# Reading the interface between a minibinder and a PadR family regulator

The target was a PadR family transcriptional regulator from Vagococcus allomyrinae.

Target sequence: MDDLINKYVPMTETAFLILSSLQEPKHGYLIMAYTKKVTHNRIVLANGTLYGTLSRMERDKLVTVQEDNQRKIYHLTELGNTILKIECRRIQELSHLIEEGR

Starting binder sequence: SNLSDEEILEIIEEVLREVKISPKEISIIIDTIREVMEILEDEGISIDDIKAAIEDVLYNELGYSEEEAARIARRVKRRLQ

Co-folded model of the target and the binder:
Amino acid sequence: MDDLINKYVPMTETAFLILSSLQEPKHGYLIMAYTKKVTHNRIVLANGTLYGTLSRMERDKLVTVQEDNQRKIYHLTELGNTILKIECRRIQELSHLIEEGR
Amino acid sequence: SNLSDEEILEIIEEVLREVKISPKEISIIIDTIREVMEILEDEGISIDDIKAAIEDVLYNELGYSEEEAARIARRVKRRLQ
């Protein structure tokens, strides 16, 4: 756990978006569409970045892949969700440093 | 510039048939485009989104070469312009 936390926290914005997209299972290209939607076109994932990151996350057991009629569906694991929540907490703590009314 | 989602899908299907993509593979591609349209419902799907989605499905799911996937996707983009 601690080695994995050190590897993924803090994570890149791209890694965060990929993990957050998988709170609901998705086919690969739908992860790209989600990222475009939630960032209002600020971030457009390159194909190699997406699949390279997913492969690394699968090796680290943050995501799993299941085949469904020749298509791959990516799922967030419990471990992946834990790592995502740790990063969310870190971001929230930083954000609270500048919150109005503190 | 004001093509409906259904008109876009019809054009995509027509081009894919012209380049001899099988009906099963066409169905997979069309289903992917519909899912992208749903995700981007408020933003609207762009021609570049369509090109990227087709290229990705052909290369990463259907086993086409990178060059062939790019060629087919570019042909669809040209027809939609």

All structures and binding effects described here were computed, and none were measured.

## The binder's helices along target Tyr29 and Arg71

The first mutant put tyrosine in place of Ala53, a residue of the binder's third helix that rested against target Tyr29. The replacement was predicted to diminish binding relative to the reference, meaning the best design so far, here the starting one. No reliable bound arrangement emerged, so there were no new contacts to interpret. Possibly a space that suited a methyl group could not hold an aromatic ring.

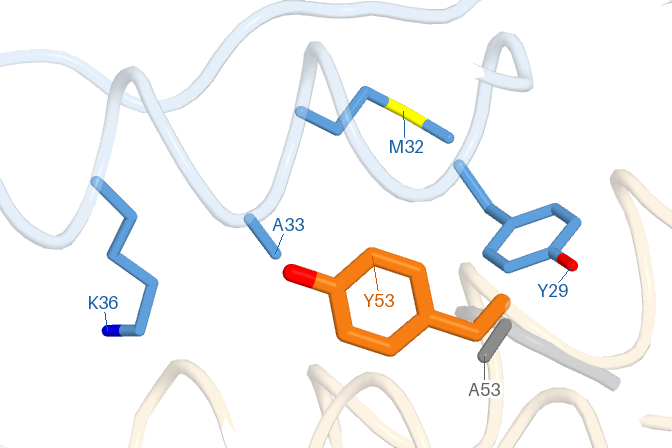
Tyrosine in place of Ala53 near target Tyr29, Met32, Ala33 and Lys36, with the old side chain gray, the new one orange and target residues blue. In every panel, a dashed line is a polar contact in that particular model; the text follows the consensus of the predictions, so the two can differ.

Next came aspartate in place of Glu61, which lay against target Arg71 and formed a salt bridge with it. This was predicted to boost binding, and the mutant became the reference. Asp61 still touched Arg71 but lost the salt bridge, and it hydrogen-bonded to the backbone of target Lys72. Since the charge was unchanged, the shorter side chain probably fitted this site more comfortably.

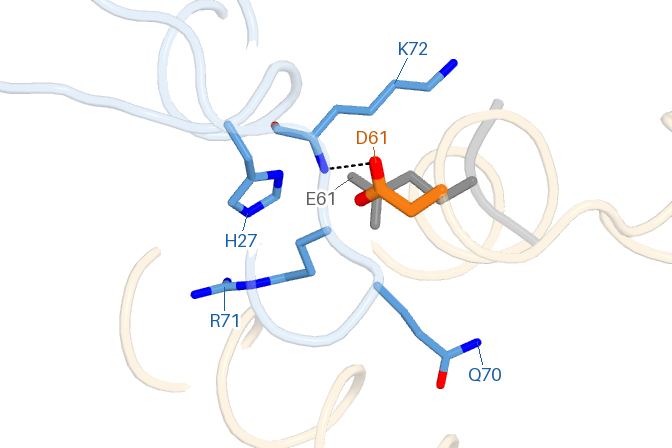
Aspartate in place of Glu61, with target His27, Gln70, Arg71 and Lys72.

On the binder's second helix, isoleucine was tried in place of Glu35, which touched target Leu30 and paired its charge with target Arg71. Predicted binding diminished sharply. Ile35 only grazed target Tyr29 and Leu30, while binder Ile28, Val36 and Ile39 lost contact with target Gln70, Tyr29 and Leu30, respectively. Other contacts appeared, but the losses suggested that the salt bridge had helped position the whole helix.

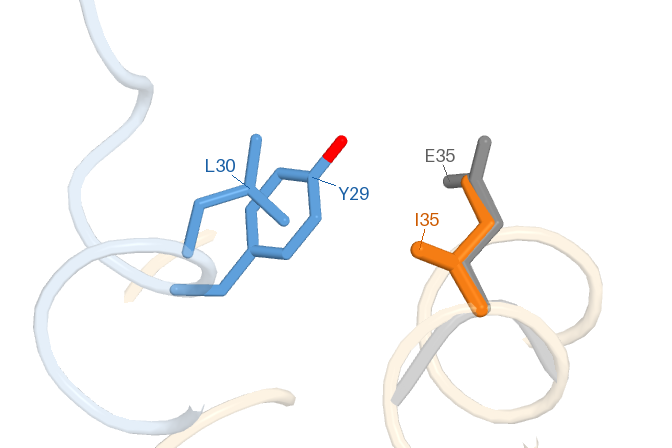
Isoleucine in place of Glu35 beside target Tyr29 and Leu30, with the old binder overlaid on the new pose.

Another mutant carried phenylalanine in place of Ile45, a binder loop residue without lasting contact with the target. Predicted binding was essentially unchanged. Phe45 found no steady partner either, although binder Leu40 and Glu43 gained packing against target Ala33 and Lys37, respectively. The ring was probably too far from the target to matter, and Ile45 stayed.

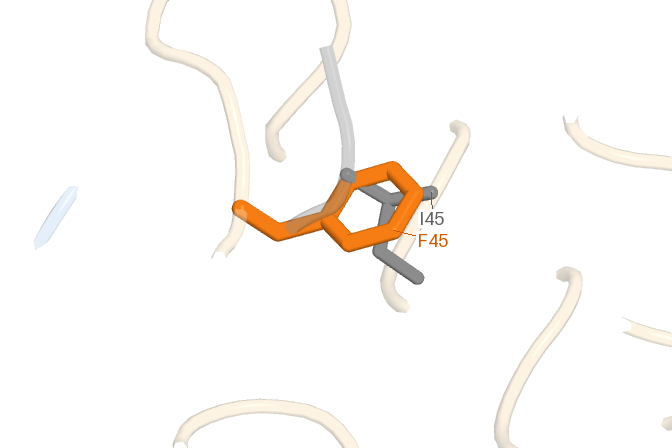
Phenylalanine in place of Ile45, with no target residue close enough to draw.

Valine then went in place of Thr32, which touched target His27 and hydrogen-bonded to target Arg71. The mutant was predicted to bind about as well as the reference and was not kept. Val32 merely brushed target His27, Leu30 and Arg71, while binder Asp61 gained a hydrogen bond to His27. Valine resembles threonine in shape, so the hydroxyl was apparently dispensable, or its loss was offset.

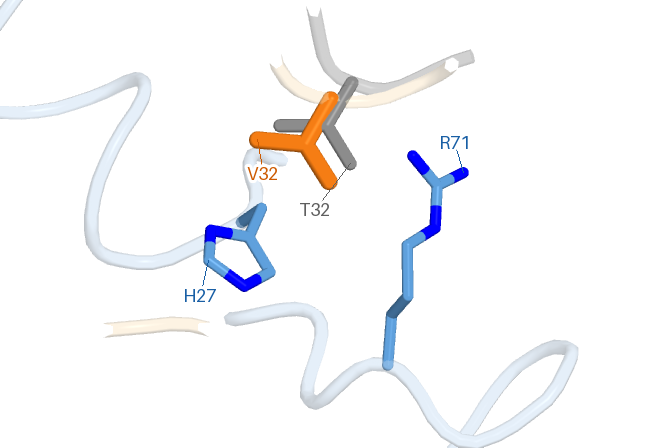
Valine in place of Thr32, with target His27 and Arg71.

## The third helix beside target Tyr51

A double mutant had arginine in place of Asn60 and isoleucine in place of Asp61. Asn60 had leaned on target Tyr51, and Asp61 had met target Arg71 and the Lys72 backbone. Together the replacements were predicted to diminish binding greatly, and the complex could not be modelled with confidence. Adding a positive charge and removing a negative one near basic target residues may have caused repulsion, but neither replacement could be blamed alone.

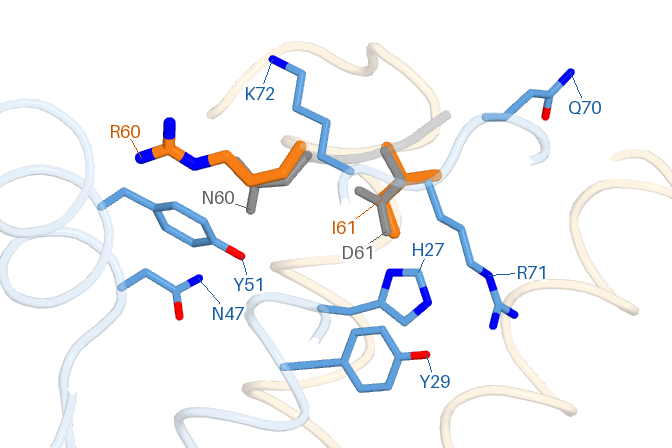
Arginine in place of Asn60 and isoleucine in place of Asp61, with target residues including Tyr51, Arg71 and Lys72.

Serine was put in place of Asp56, which lay against target Tyr29 and Tyr51 and hydrogen-bonded to target Asn47 and Tyr51. The change was predicted to boost binding and was carried forward alongside Asp61. Ser56 kept only the packing and hydrogen bond with Tyr51. Nearby contacts rearranged, with binder Glu35 gaining a hydrogen bond to Tyr29 and binder Thr32 losing its bond to target Arg71. A smaller polar residue may have let the helices settle more easily.

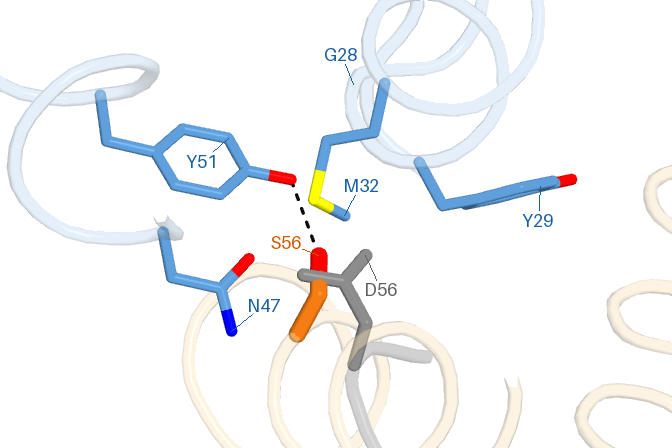
Serine in place of Asp56, with target Tyr29, Asn47 and Tyr51.

The following mutant had asparagine in place of Ser56, whose partner was target Tyr51. It was predicted to diminish binding. Asn56 recovered the contacts aspartate had made, including the hydrogen bond to target Asn47, while binder Glu35 lost its bond to target Tyr29. Because both neutral asparagine and charged aspartate trailed serine, size seemed a likelier explanation than charge. Extra contacts did not guarantee a better design.

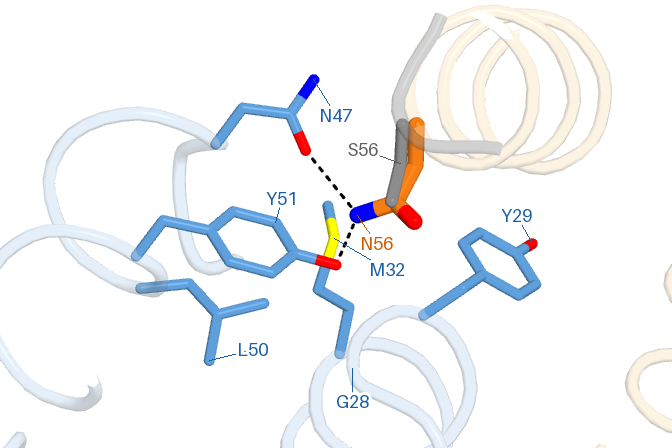
Asparagine in place of Ser56, with target Tyr29, Asn47, Leu50 and Tyr51.

## The binder's acidic side chains

Glutamine in place of Glu43 was combined with glutamate in place of Asp49. The old residues formed salt bridges with target Lys37 and Lys36, respectively. Predicted binding hardly moved, and the reference stood. Gln43 exchanged its salt bridge for a hydrogen bond to the Lys37 backbone, while Glu49 kept the Lys36 pairing and added a backbone hydrogen bond with target Tyr29. The replacements might each have been neutral, or might have cancelled out.

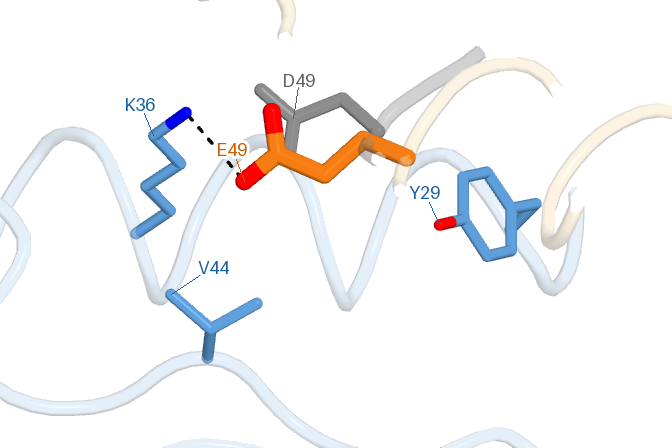
Glutamate in place of Asp49, with target Tyr29, Lys36 and Val44.

Tyrosine was tested in place of Glu35, which now hydrogen-bonded to target Tyr29 as well as pairing with target Arg71. This replacement was predicted to diminish binding. Tyr35 rested on target Leu30 but made neither polar interaction. As with isoleucine, an uncharged side chain seemed a poor substitute for a carboxylate facing arginine.

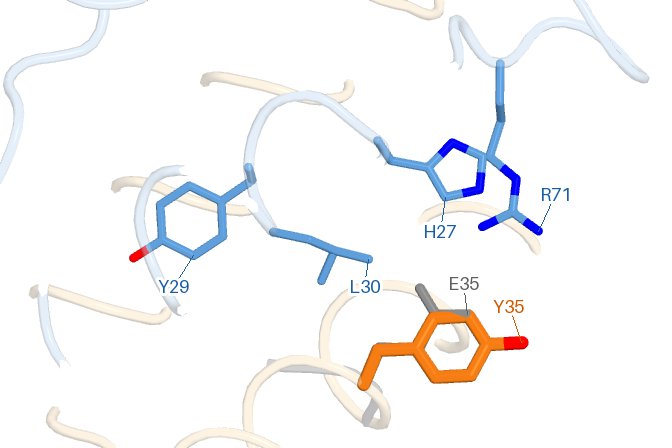
Tyrosine in place of Glu35, with target His27, Tyr29, Leu30 and Arg71.

In the third helix, aspartate went in place of Glu55, which only skimmed target Asn47. No appreciable change in binding was predicted, so Glu55 remained. Asp55 did form a hydrogen bond to Asn47. At the edge of an interface, such a bond may do little more than replace one with water.

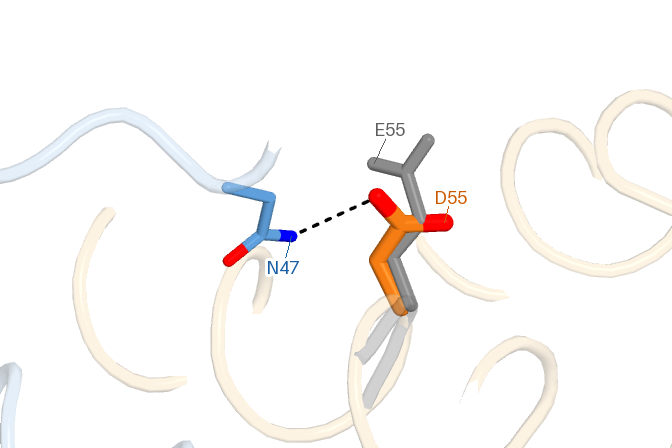
Aspartate in place of Glu55, with target Asn47.

## The patch around target Ala33, Lys36 and Lys37

Phenylalanine was placed in the second helix in place of Leu40, which nestled against target Ala33, Lys36 and Lys37. Predicted binding stayed level, and leucine was retained. Phe40 touched the same residues. Alanine and the hydrocarbon stems of lysines can form a greasy surface, which apparently accepted either nonpolar side chain.

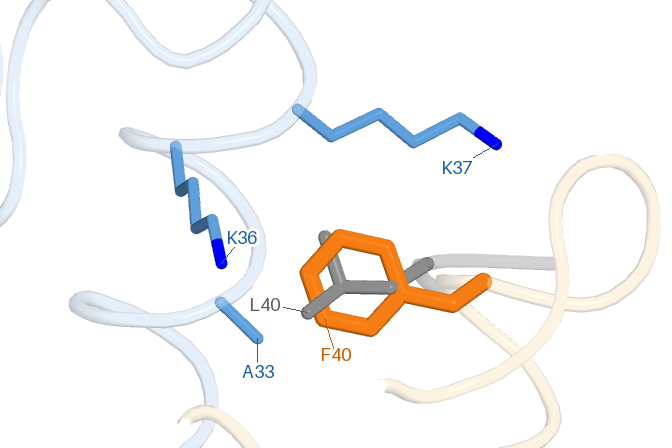
Phenylalanine in place of Leu40, with target Ala33, Lys36 and Lys37.

In the adjoining loop, valine went in place of Gly44, which had no persistent target contact. The replacement was predicted to diminish binding. Val44 made no steady contact either, yet binder Ile39 and Glu43 lost their packing against target Lys37, and binder Leu40 left target Ala33. Glycine permits backbone angles that valine disfavors, so the loop may have changed shape and displaced its neighbors.

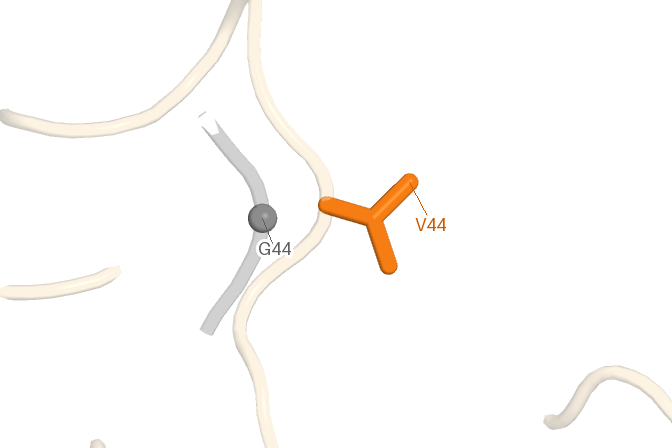
Valine in place of Gly44, with no target residue near enough to show.

Glutamine was then tried in place of Leu40, which still covered target Ala33, Lys36 and Lys37. Modelled binding diminished. Gln40 made only glancing contact with Ala33 and Lys37, and Lys37 lost both its packing with binder Ile39 and its salt bridge with binder Glu43. Given that phenylalanine had been tolerated, the polar amide was the likely problem.

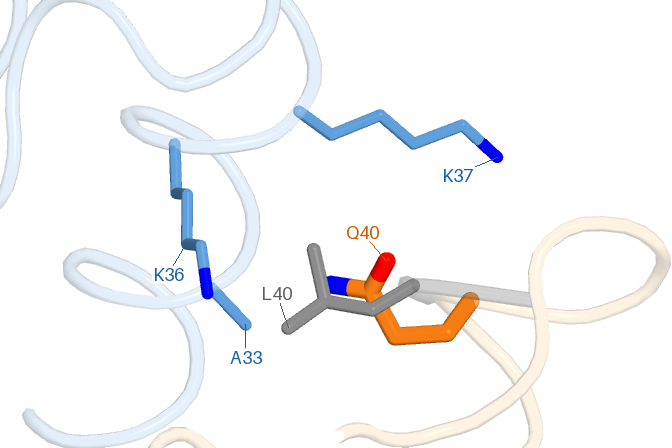
Glutamine in place of Leu40, with target Ala33, Lys36 and Lys37.

Another pair comprised arginine in place of Lys24, which scarcely reached target Gln70, and tyrosine in place of Leu40, on the same target patch as before. The combination was predicted to diminish binding. Arg24 touched and hydrogen-bonded to Gln70. Tyr40 met target Ala33 and bonded to its backbone, but lacked leucine's contacts with target Lys36 and Lys37. That fitted a preference for nonpolar residues at position 40, although an effect of Arg24 could not be excluded.

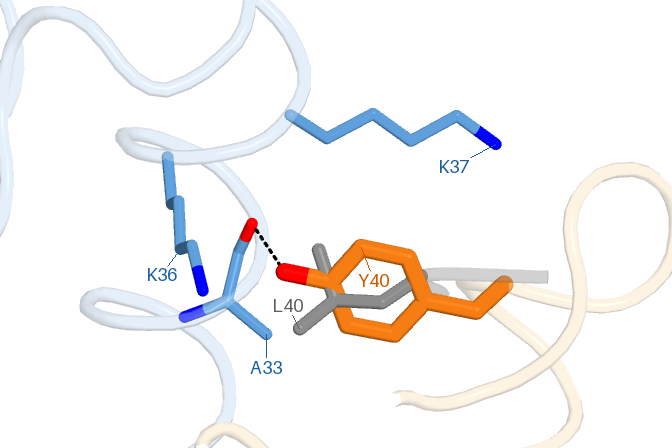
Tyrosine in place of Leu40, with target Ala33, Lys36 and Lys37.

## Both ends of the third helix

Glutamate in place of Asp61 restored the starting residue, where aspartate touched target Arg71 and bonded to the backbone of target Lys72. The reversal was predicted to diminish binding. Glu61 kept both interactions and added an Arg71 salt bridge and packing against Lys72, though binder Ile28 lost contact with Arg71. Its own contacts did not explain the result, but both comparisons at this position favored the shorter acid.

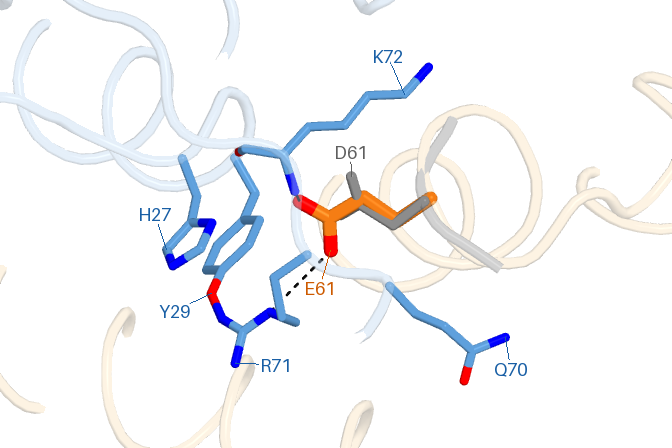
Glutamate in place of Asp61, with target Gln70, Arg71 and Lys72.

Glutamate in place of Asp49 was paired with arginine in place of Leu62. Asp49 had formed a salt bridge with target Lys36, and Leu62, just beyond the helix, had touched target Gln70. This mutant was predicted to boost binding and became the reference. Glu49 kept the bridge, reached target Met32 and Val44, and made a backbone hydrogen bond with target Tyr29. Arg62 stayed against Gln70 and bonded to the backbones of target Asn69 and Gln70, while binder Glu41 gained a salt bridge with target Lys37. Arginine's ability to donate hydrogen bonds may have helped, as may glutamate's longer reach, but neither replacement was tested alone.

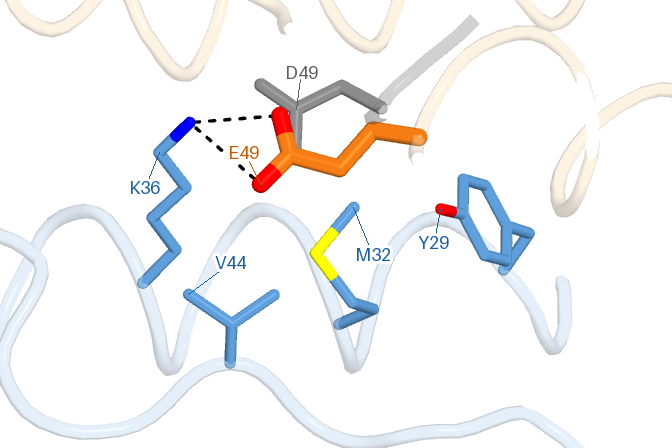
Glutamate in place of Asp49, with target Tyr29, Met32, Lys36 and Val44.

## The whole interface

That mutant was the best design overall. It carried Glu49, Ser56, Asp61 and Arg62, which together were predicted to boost binding greatly over the start, and its interface was modelled with confidence.

Final binder sequence: SNLSDEEILEIIEEVLREVKISPKEISIIIDTIREVMEILEDEGISIDEIKAAIESVLYNDRGYSEEEAARIARRVKRRLQ

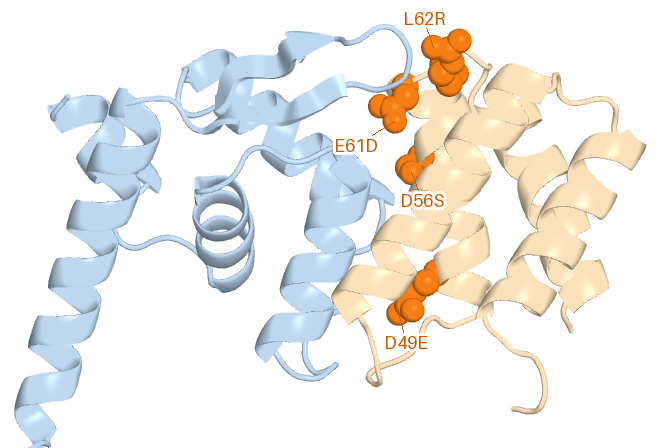
The final complex, with the target pale blue, the binder pale orange and side chains that differ from the start as orange spheres.

The predictions favored a binder that met target Arg71 with glutamate at position 35 and the shorter aspartate at 61. Facing target Tyr29 and Tyr51, they favored small residues, alanine at 53 and serine at 56. Binder Val36, Ile39 and Leu40 covered the surface around target Ala33, with leucine or phenylalanine suiting position 40, and glycine was preferred at 44 in the following loop. Binder Glu49 and Arg62 were favored as a pair, engaging target Lys36 and the backbone of target Asn69 and Gln70.

The same predictions argued against removing the acid at binder position 35, enlarging 53 or 56, making 40 polar, putting a branched residue at 44, or combining Arg60 with Ile61. Side chains of suitable size and chemistry appeared to matter more than extra hydrogen bonds or salt bridges.